# A helical minibinder against a cupin type-2 domain-containing protein

A phenylalanine on one of the target's strands, two positions before a loop proline, is the landmark of this site. The target is a cupin type-2 domain-containing protein, and the binder is an 86-residue helical minibinder. Every structure and verdict here is a model's prediction, and none comes from an experiment.

Target sequence: MFGQTFSTLLITTTIPLSFCISLKSPQVRRIDLQRHNISVPGFEAVQVRVDFDGGAFAPKHKHYGEEVIYVLEGALEYELDGQAPVTVQAGGVLFIPAGVPHSARNMRDSLSSELATYIVENDKPLVEPVN

Starting binder: NELQQLQQLEQELEQELAEAEQRVAAFEQRLEQAKQELARRGEGTNEAVRARLGPKFFTEYFEAVMDRANLKRFLEEVRERLRELQ

Predicted complex (target, then binder):
């Protein structure tokens, strides 16, 4: 094994079970950091650390305001409706306009993480699934 | 051996996915019920439904949707590997 990511989508090679298939589903963990009203009435700033196990996927969803992302570790692939997928490496940033449906995926076989900063309407869900 | 381990994992994932599907269905049923109740009262806007259910409902609903999505993808990977070995 040449330190390959969980890349069965890119390379069709035989890989030992202990490397390719974990014994449980990859997880996305959201860790609340802070939440505050801001100077714009009816809006709040929310920060969440989002940890993606290798191969983990956050399916399409939206927010009632903007999301500003800083990738803390690894790399994450984002797909915003109406745009081609983009991969953001650690130290990179992404802006998601208000209400734009999007998904995120860790294409690597190790942890990736983002700091998500939301500027959103209070009294609405921070996250809403989209079909 | 790998085949036996993957066959066992497939069975476990199928059960876990069935449970995840039930959890998502339960959230979707509660959402639909709230829409219907508020519509009967003339208050059936999307904003009224969101206020009735609260933000915690949508957080938990999204978590259930993520669990289902990740289980579906993982099960497909296991099935692909099983096809390669058989």
């Amino acid at each position: 094994m040449f330190g390959q990511t969980f890349s069965t989508l890119l390379i069709t090679t035989t890989i030992p079970l202990s490397f390719c298939i974990s014994l449980k589903s990859p997880q996305v963990r959201r860790i609340d950091l802070q939440r505050h009203n801001i100077s714009v009435p009816g809006f709040e700033a929310v920060q969440v650390r989002v940890d993606f196990d290798g191969g983990a996927f956050a399916p399409k969803h939206k927010h009632y305001g903007e999301e500003v992302i800083y990738v803390l570790e690894g790399a994450l692939e984002y797909e915003l409706d109406g745009q081609a997928p983009v991969t953001v490496q650690a130290g990179g940033v992404l802006f998601i306009p208000a209400g734009v449906p999007h998904s995120a995926r860790n294409m690597r076989d190790s942890l990736s993480s983002e700091l998500a900063t939301y500027i959103v309407e209070n009294d609405k869900p921070l996250v809403e699934p989209v079909n | 051996n790998e085949l036996q381990q993957l066959q066992q994992l497939e069975q476990e994932l199928e059960q876990e996915l069935a449970e995840a599907e039930q959890r998502v269905a339960a959230f979707e049923q509660r959402l639909e019920q709230a829409k219907q109740e508020l519509a009967r009262r003339g208050e059936g806007t999307n904003e009224a439904v969101r206020a009735r259910l609260g933000p915690k409902f949508f957080t938990e609903y999204f978590e259930a949707v993520m669990d289902r999505a990740n289980l579906k993808r993982f099960l497909e990977e296991v099935r692909e590997r099983l096809r390669e070995l058989q």

At the start, helix 3 of the binder makes most of the contacts, running from the target's Pro125–Pro129 loop past Pro59 and Phe57 to Lys24–Pro26. Helix 2 reaches the target through Arg50, and helix 1 touches the target's Leu17 and Ile21. Mutations are always in the binder. A script picks them, and each variant is built on and compared with the baseline, the best design so far.

## 1. Glu2Gln, Glu77Gln and Val78Leu

Together, Glu2Gln, Glu77Gln and Val78Leu are predicted to be neutral, so the baseline stays. Binder Glu2 only grazes the target's Ile15 and Leu17, and neither new glutamine holds a steady contact. The longer Leu78 reaches the target's Phe19, but this peripheral hydrophobic contact brings no evident gain.

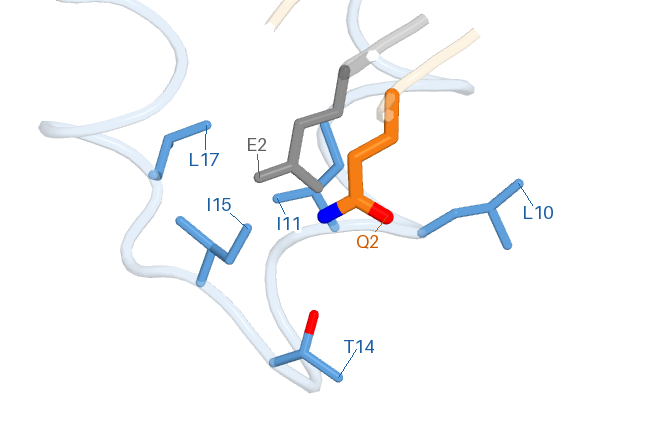
Glu2Gln near target Ile15 and Leu17, with the old side chain in gray, the new one in orange and target residues in blue. In every panel, a dashed line is a polar contact in that particular model; some don't hold up in repeat predictions, and the text doesn't count them.

## 2. Gln5Arg and Asn70Asp

The calculation strongly disfavors Gln5Arg with Asn70Asp, and both are dropped. The model can no longer place the binder reliably. In the baseline, binder Gln5 rests on target Leu17, while Asn70 lies against target Phe57 and hydrogen-bonds to its backbone. Aspartate has a similar shape but is charged and lacks the amide hydrogen-bond donor. That could explain the loss, although Arg5 may contribute.

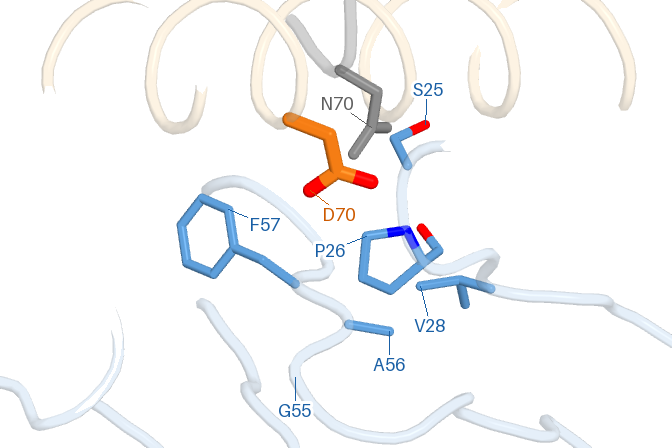
Asn70Asp beside target Ala56 and Phe57.

## 3. Phe74Glu and Glu77Val

With Phe74Glu and Glu77Val, the modelled interface deteriorates sharply, leaving no dependable binding mode. Neither is kept. Binder Phe74 covers the target's Ile21, Lys24, Ser25 and Pro26, whereas Glu77 has no lasting partner. The likelier cause is therefore the exchange of a broad aromatic ring for a carboxylate, which is costly to bury.

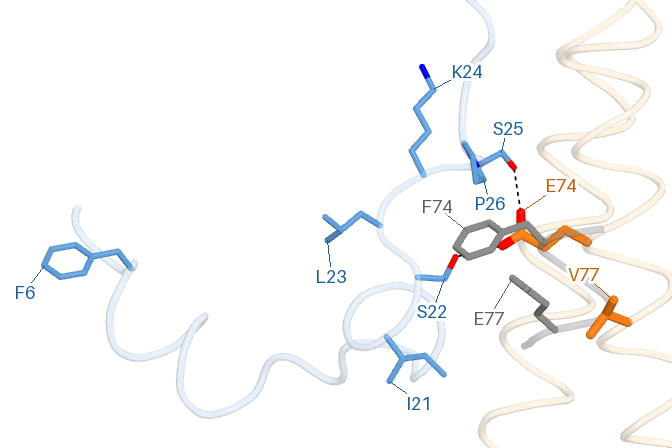
Phe74Glu and Glu77Val, with the target's Ile21–Pro26 stretch.

## 4. Glu47Leu and Phe62Leu

The pair Glu47Leu and Phe62Leu comes out behind in the prediction and is discarded. Binder Phe62 nestles among the target's Pro59, His61, Val127 and Pro129. The smaller leucine keeps only Val127 of these and picks up Arg30. Binder Leu47 meets target Asn122, where the glutamate had merely brushed Lys124.

The binder also shifts: its Arg50 loses target Tyr64, and its Phe58 leaves target Pro125. New contacts elsewhere do not make up for this. Leucine may be too small to seat helix 3 as the ring does.

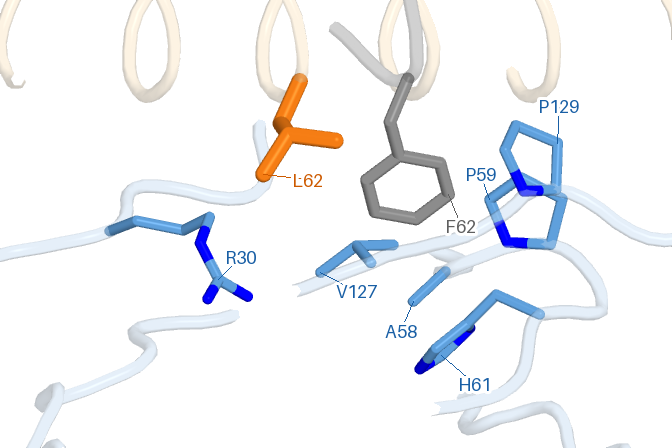
Phe62Leu among target Arg30, Pro59, His61, Val127 and Pro129.

## 5. Glu2Leu and Asn70Phe

Glu2Leu plus Asn70Phe makes the design much less likely to bind, by the model, and the baseline is unchanged. No reliable placement emerges. Binder position 2 is marginal, so suspicion falls on position 70. A phenylalanine there is far bulkier than asparagine, and its ring cannot replace the hydrogen bond to the backbone of target Phe57.

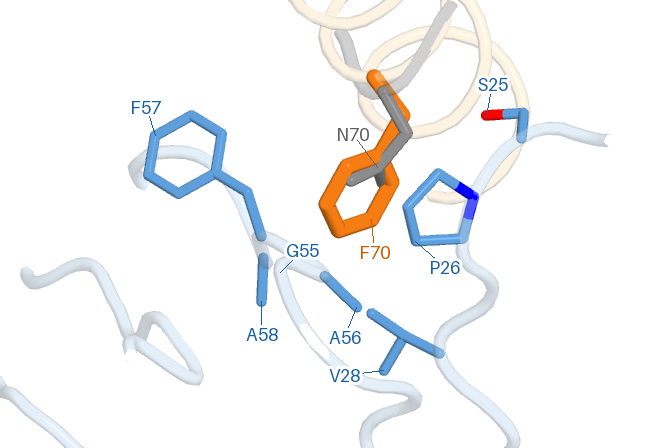
Asn70Phe near target Val28 and Phe57, with the variant superposed on the baseline pose.

## 6. Arg50Trp and Phe62Gln

Combining Arg50Trp and Phe62Gln is predicted to be highly deleterious, and neither goes forward. Although close to the target's like-charged Lys62, binder Arg50 forms a salt bridge with Glu128, hydrogen-bonds to Tyr64 and leans on Pro125. Tryptophan cannot supply that charge, and glutamine puts a polar amide in the largely nonpolar seat of binder Phe62. Either could explain why the model finds no convincing complex.

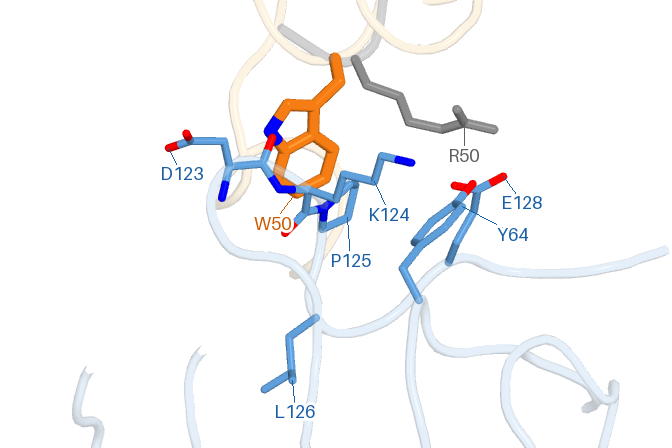
Arg50Trp near target Tyr64, Pro125 and Glu128, with the variant superposed on the baseline pose.

## 7. Leu6Met and Phe58Ile

The variant with Leu6Met and Phe58Ile falls far behind in the prediction and is set aside. Its position on the target becomes uncertain. In the baseline, binder Leu6 touches target Leu17 and Ile21, and Phe58 lies against target Pro125 and Glu128. Aromatic rings stack well on proline, which a branched isoleucine may imitate poorly, but the effect of Met6 cannot be separated out.

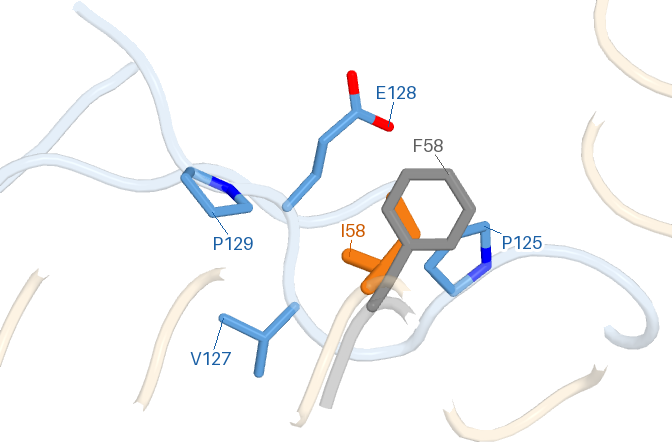
Phe58Ile beside target Pro125 and Glu128, with the variant superposed on the baseline pose.

## 8. Phe62Glu, Met66Leu and Val78Met

Phe62Glu, Met66Leu and Val78Met are jointly disfavored by the calculation, so the baseline stands. The binder adopts a different pose, in which its Glu62 forms salt bridges with the target's Arg30 and Arg35. Binder Leu66 gives up the methionine's contacts with target Val28 and Ala58, keeps Pro59, and takes over His61 and Val127. Position 78 still has no stable partner. The new ion pairs apparently do not repay the loss of the original packing.

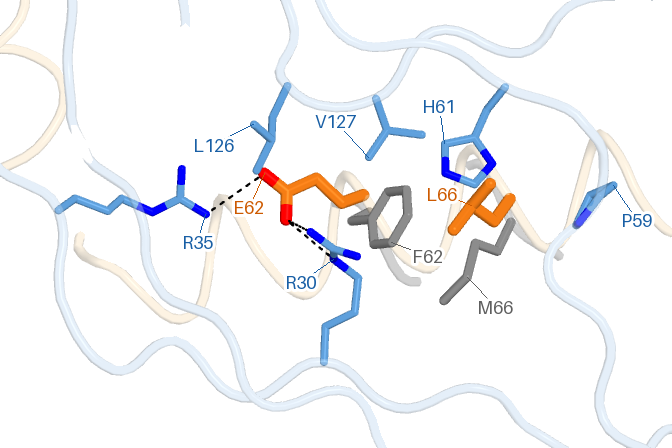
Phe62Glu and Met66Leu near target Arg30, Arg35, Pro59 and His61, with the old binder superposed on the new pose.

## 9. Pro55Lys and Arg73Glu

With Pro55Lys and Arg73Glu, the modelled interface improves, and this variant becomes the baseline. Binder Pro55 hardly reaches target Pro125. Lysine extends along the target's Lys124 and Pro125, hydrogen-bonds to the backbone of Asn122 and forms a salt bridge with Glu44, though it also comes near the positive Arg35.

Binder Arg73 sits close to target Arg105, and glutamate turns that likely repulsion into a salt bridge while still touching Phe57. Binder Val65 loses contact with target Pro59. Better charge matching plausibly explains the gain, but the share of each mutation is unknown.

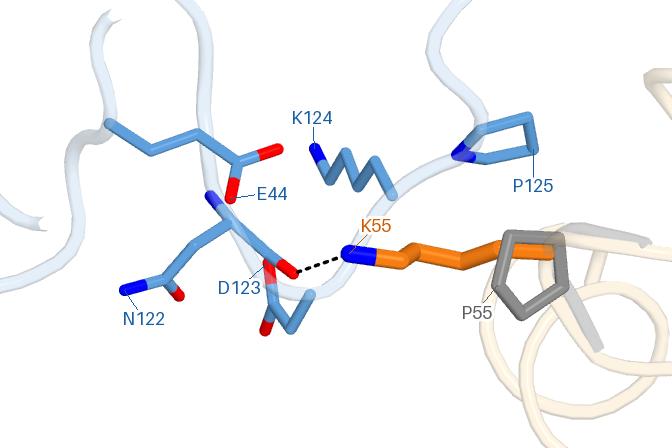
Pro55Lys with target Glu44, Asn122, Lys124 and Pro125.

## 10. Phe58Tyr, Thr59Leu and Glu63Asp

The calculation favors Phe58Tyr, Thr59Leu and Glu63Asp together, and all three join the baseline. Binder Tyr58 preserves the aromatic contact with target Pro125 and Glu128. Binder Thr59 only skims target Val127, and Glu63 has no regular partner, but their replacements both engage target Arg30: Leu59 lies against it and Asp63 forms a salt bridge.

Arginine offers a nonpolar stem and a charged tip, so this pairing suits it and may account for the improvement. An approach between the like-charged binder Arg50 and target Lys124 also disappears.

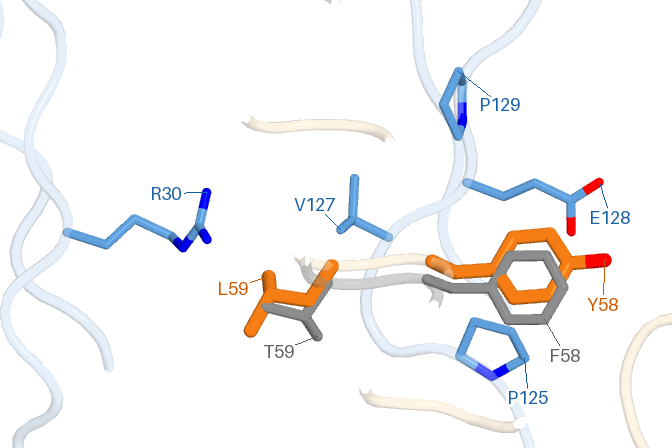
Phe58Tyr and Thr59Leu with target Arg30, Pro125, Val127 and Glu128.

## 11. Phe62Asn, Asn70Ile and Val78Trp

Phe62Asn, Asn70Ile and Val78Trp leave the design far less likely to bind in the model's view, and none is retained. No trustworthy pose remains. The variant removes both the binder's ring beside target Pro59 and its hydrogen bond to target Phe57, while adding bulk at a position with no steady contact. The first two changes seem the likelier causes.

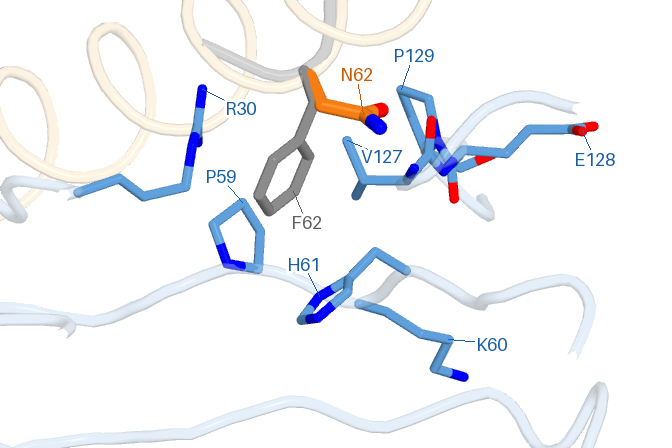
Phe62Asn near target Pro59, His61, Val127 and Pro129, with the variant superposed on the baseline pose.

## 12. Asn70Phe, Glu73Trp and Phe74Gln

Asn70Phe, Glu73Trp and Phe74Gln come out well behind in the prediction and are dropped. The binder docks differently. Its Phe70 and Trp73 both touch target Phe57, and Phe70 also reaches Gln4 and Pro59, but the backbone hydrogen bond and the salt bridge to target Arg105 are gone. Binder Gln74 holds none of the ring's contacts with target Lys24–Pro26. Extra aromatic bulk around Phe57 seems a poor substitute for these interactions.

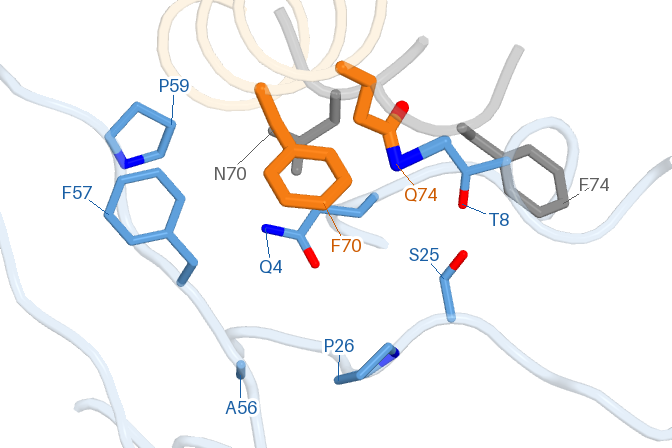
Asn70Phe and Phe74Gln with target Gln4, Pro26, Phe57 and Pro59.

## 13. Asn70Val and Arg81Tyr

The prediction rates Asn70Val with Arg81Tyr as deleterious, and the baseline is kept. In a changed pose, binder Val70 contacts target Phe2 and Pro59 instead of Phe57. Binder Tyr81 meets target Ile11, where the arginine had grazed Leu17 and Ser18. Valine is compact, so bulk alone is unlikely to explain the pattern at position 70. The acidic, aromatic and aliphatic replacements all lack asparagine's side-chain hydrogen-bond donor.

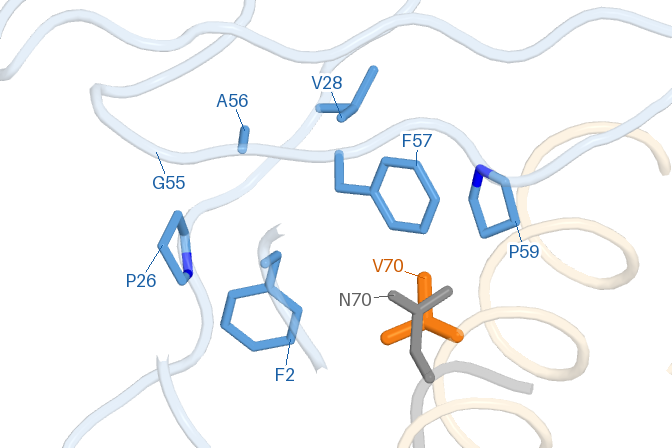
Asn70Val with target Phe2, Phe57 and Pro59.

## 14. Glu2Met and Ala69Ile

Glu2Met and Ala69Ile leave the prediction essentially level, and neither is adopted. Binder Met2 gains a contact with target Ile15, and Ile69 touches the same target residues as alanine, Phe57 and Pro59. Meanwhile, binder Arg50 and Lys55 lose their salt bridges, and Glu73 leaves target Phe57. Added packing might offset those losses, but the contacts do not settle this.

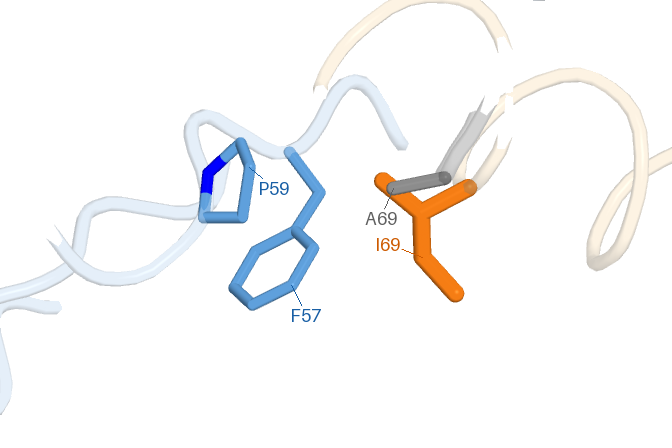
Ala69Ile against target Phe57 and Pro59.

## 15. Leu6Ile and Glu77Leu

Leu6Ile with Glu77Leu is predicted to make little difference, so the baseline carries on. Binder position 6 now lies at the fringe, brushing target Phe19 as leucine and Cys20 as isoleucine. Binder Leu77 gains a contact with target Phe19. As with Leu78 in variant 1, reaching this ring brings no clear benefit.

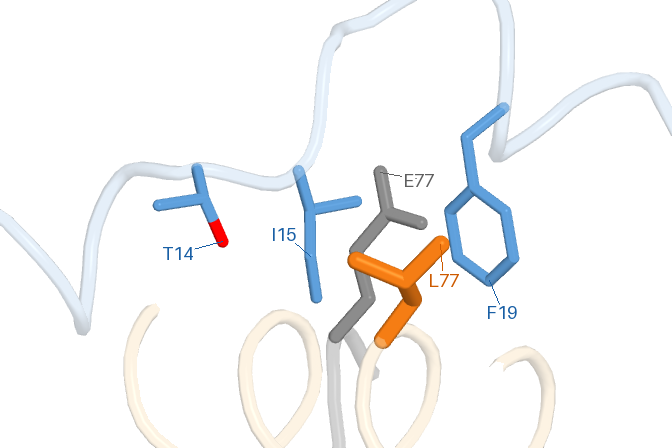
Glu77Leu near target Ile15 and Phe19.

## 16. Glu2Gln, Leu9Arg and Glu73Arg

The modelled interface deteriorates with Glu2Gln, Leu9Arg and Glu73Arg, and none is carried forward. Binder Gln2 rests on target Leu17. Binder Arg9 trades leucine's nonpolar contact with target Leu23 for a hydrogen bond to its backbone and a contact with Ile21. Binder Arg73 loses target Phe57 and again faces the positive Arg105 in place of a salt bridge. This charge reversal is a plausible cause, consistent with variant 9, though Arg9 may also matter.

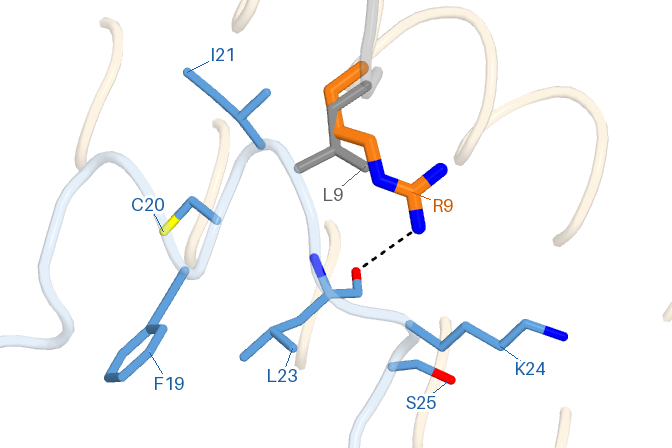
Leu9Arg with target Ile21 and Leu23.

## The resulting design

The best design is variant 10, which carries Pro55Lys, Phe58Tyr, Thr59Leu, Glu63Asp and Arg73Glu. The calculation strongly favors it over the start and models its interface with confidence.

Final binder: NELQQLQQLEQELEQELAEAEQRVAAFEQRLEQAKQELARRGEGTNEAVRARLGKKFYLEYFDAVMDRANLKEFLEEVRERLRELQ

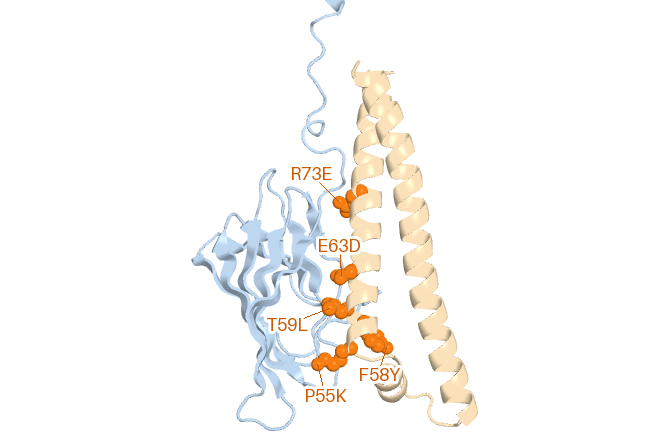
The final complex, with the target in pale blue, the binder in pale orange and side chains that differ from the start as orange spheres.

## What this target wants

The predictions favor a helix with aromatic anchors along its length, although no mutation is tested alone. Binder Phe62 sits among target Pro59, His61, Val127 and Pro129, Phe74 covers target Lys24–Pro26, and phenylalanine or tyrosine at binder position 58 lies on target Pro125. Binder Met66 adds nonpolar packing on target Val28, Ala58 and Pro59. Asparagine is preferred at binder position 70, probably for its hydrogen bond to the backbone of target Phe57.

Around this core, the model favors complementary charges: binder Arg50 with target Glu128, Lys55 with target Glu44, Glu73 with target Arg105, and Asp63, supported by Leu59, with target Arg30.

By these predictions, the things to avoid are smaller or polar replacements for the aromatic anchors, loss of binder Asn70, and a positive charge facing target Arg105. Extra hydrophobic contacts with the target's Ile15 and Phe19 show no clear computed benefit.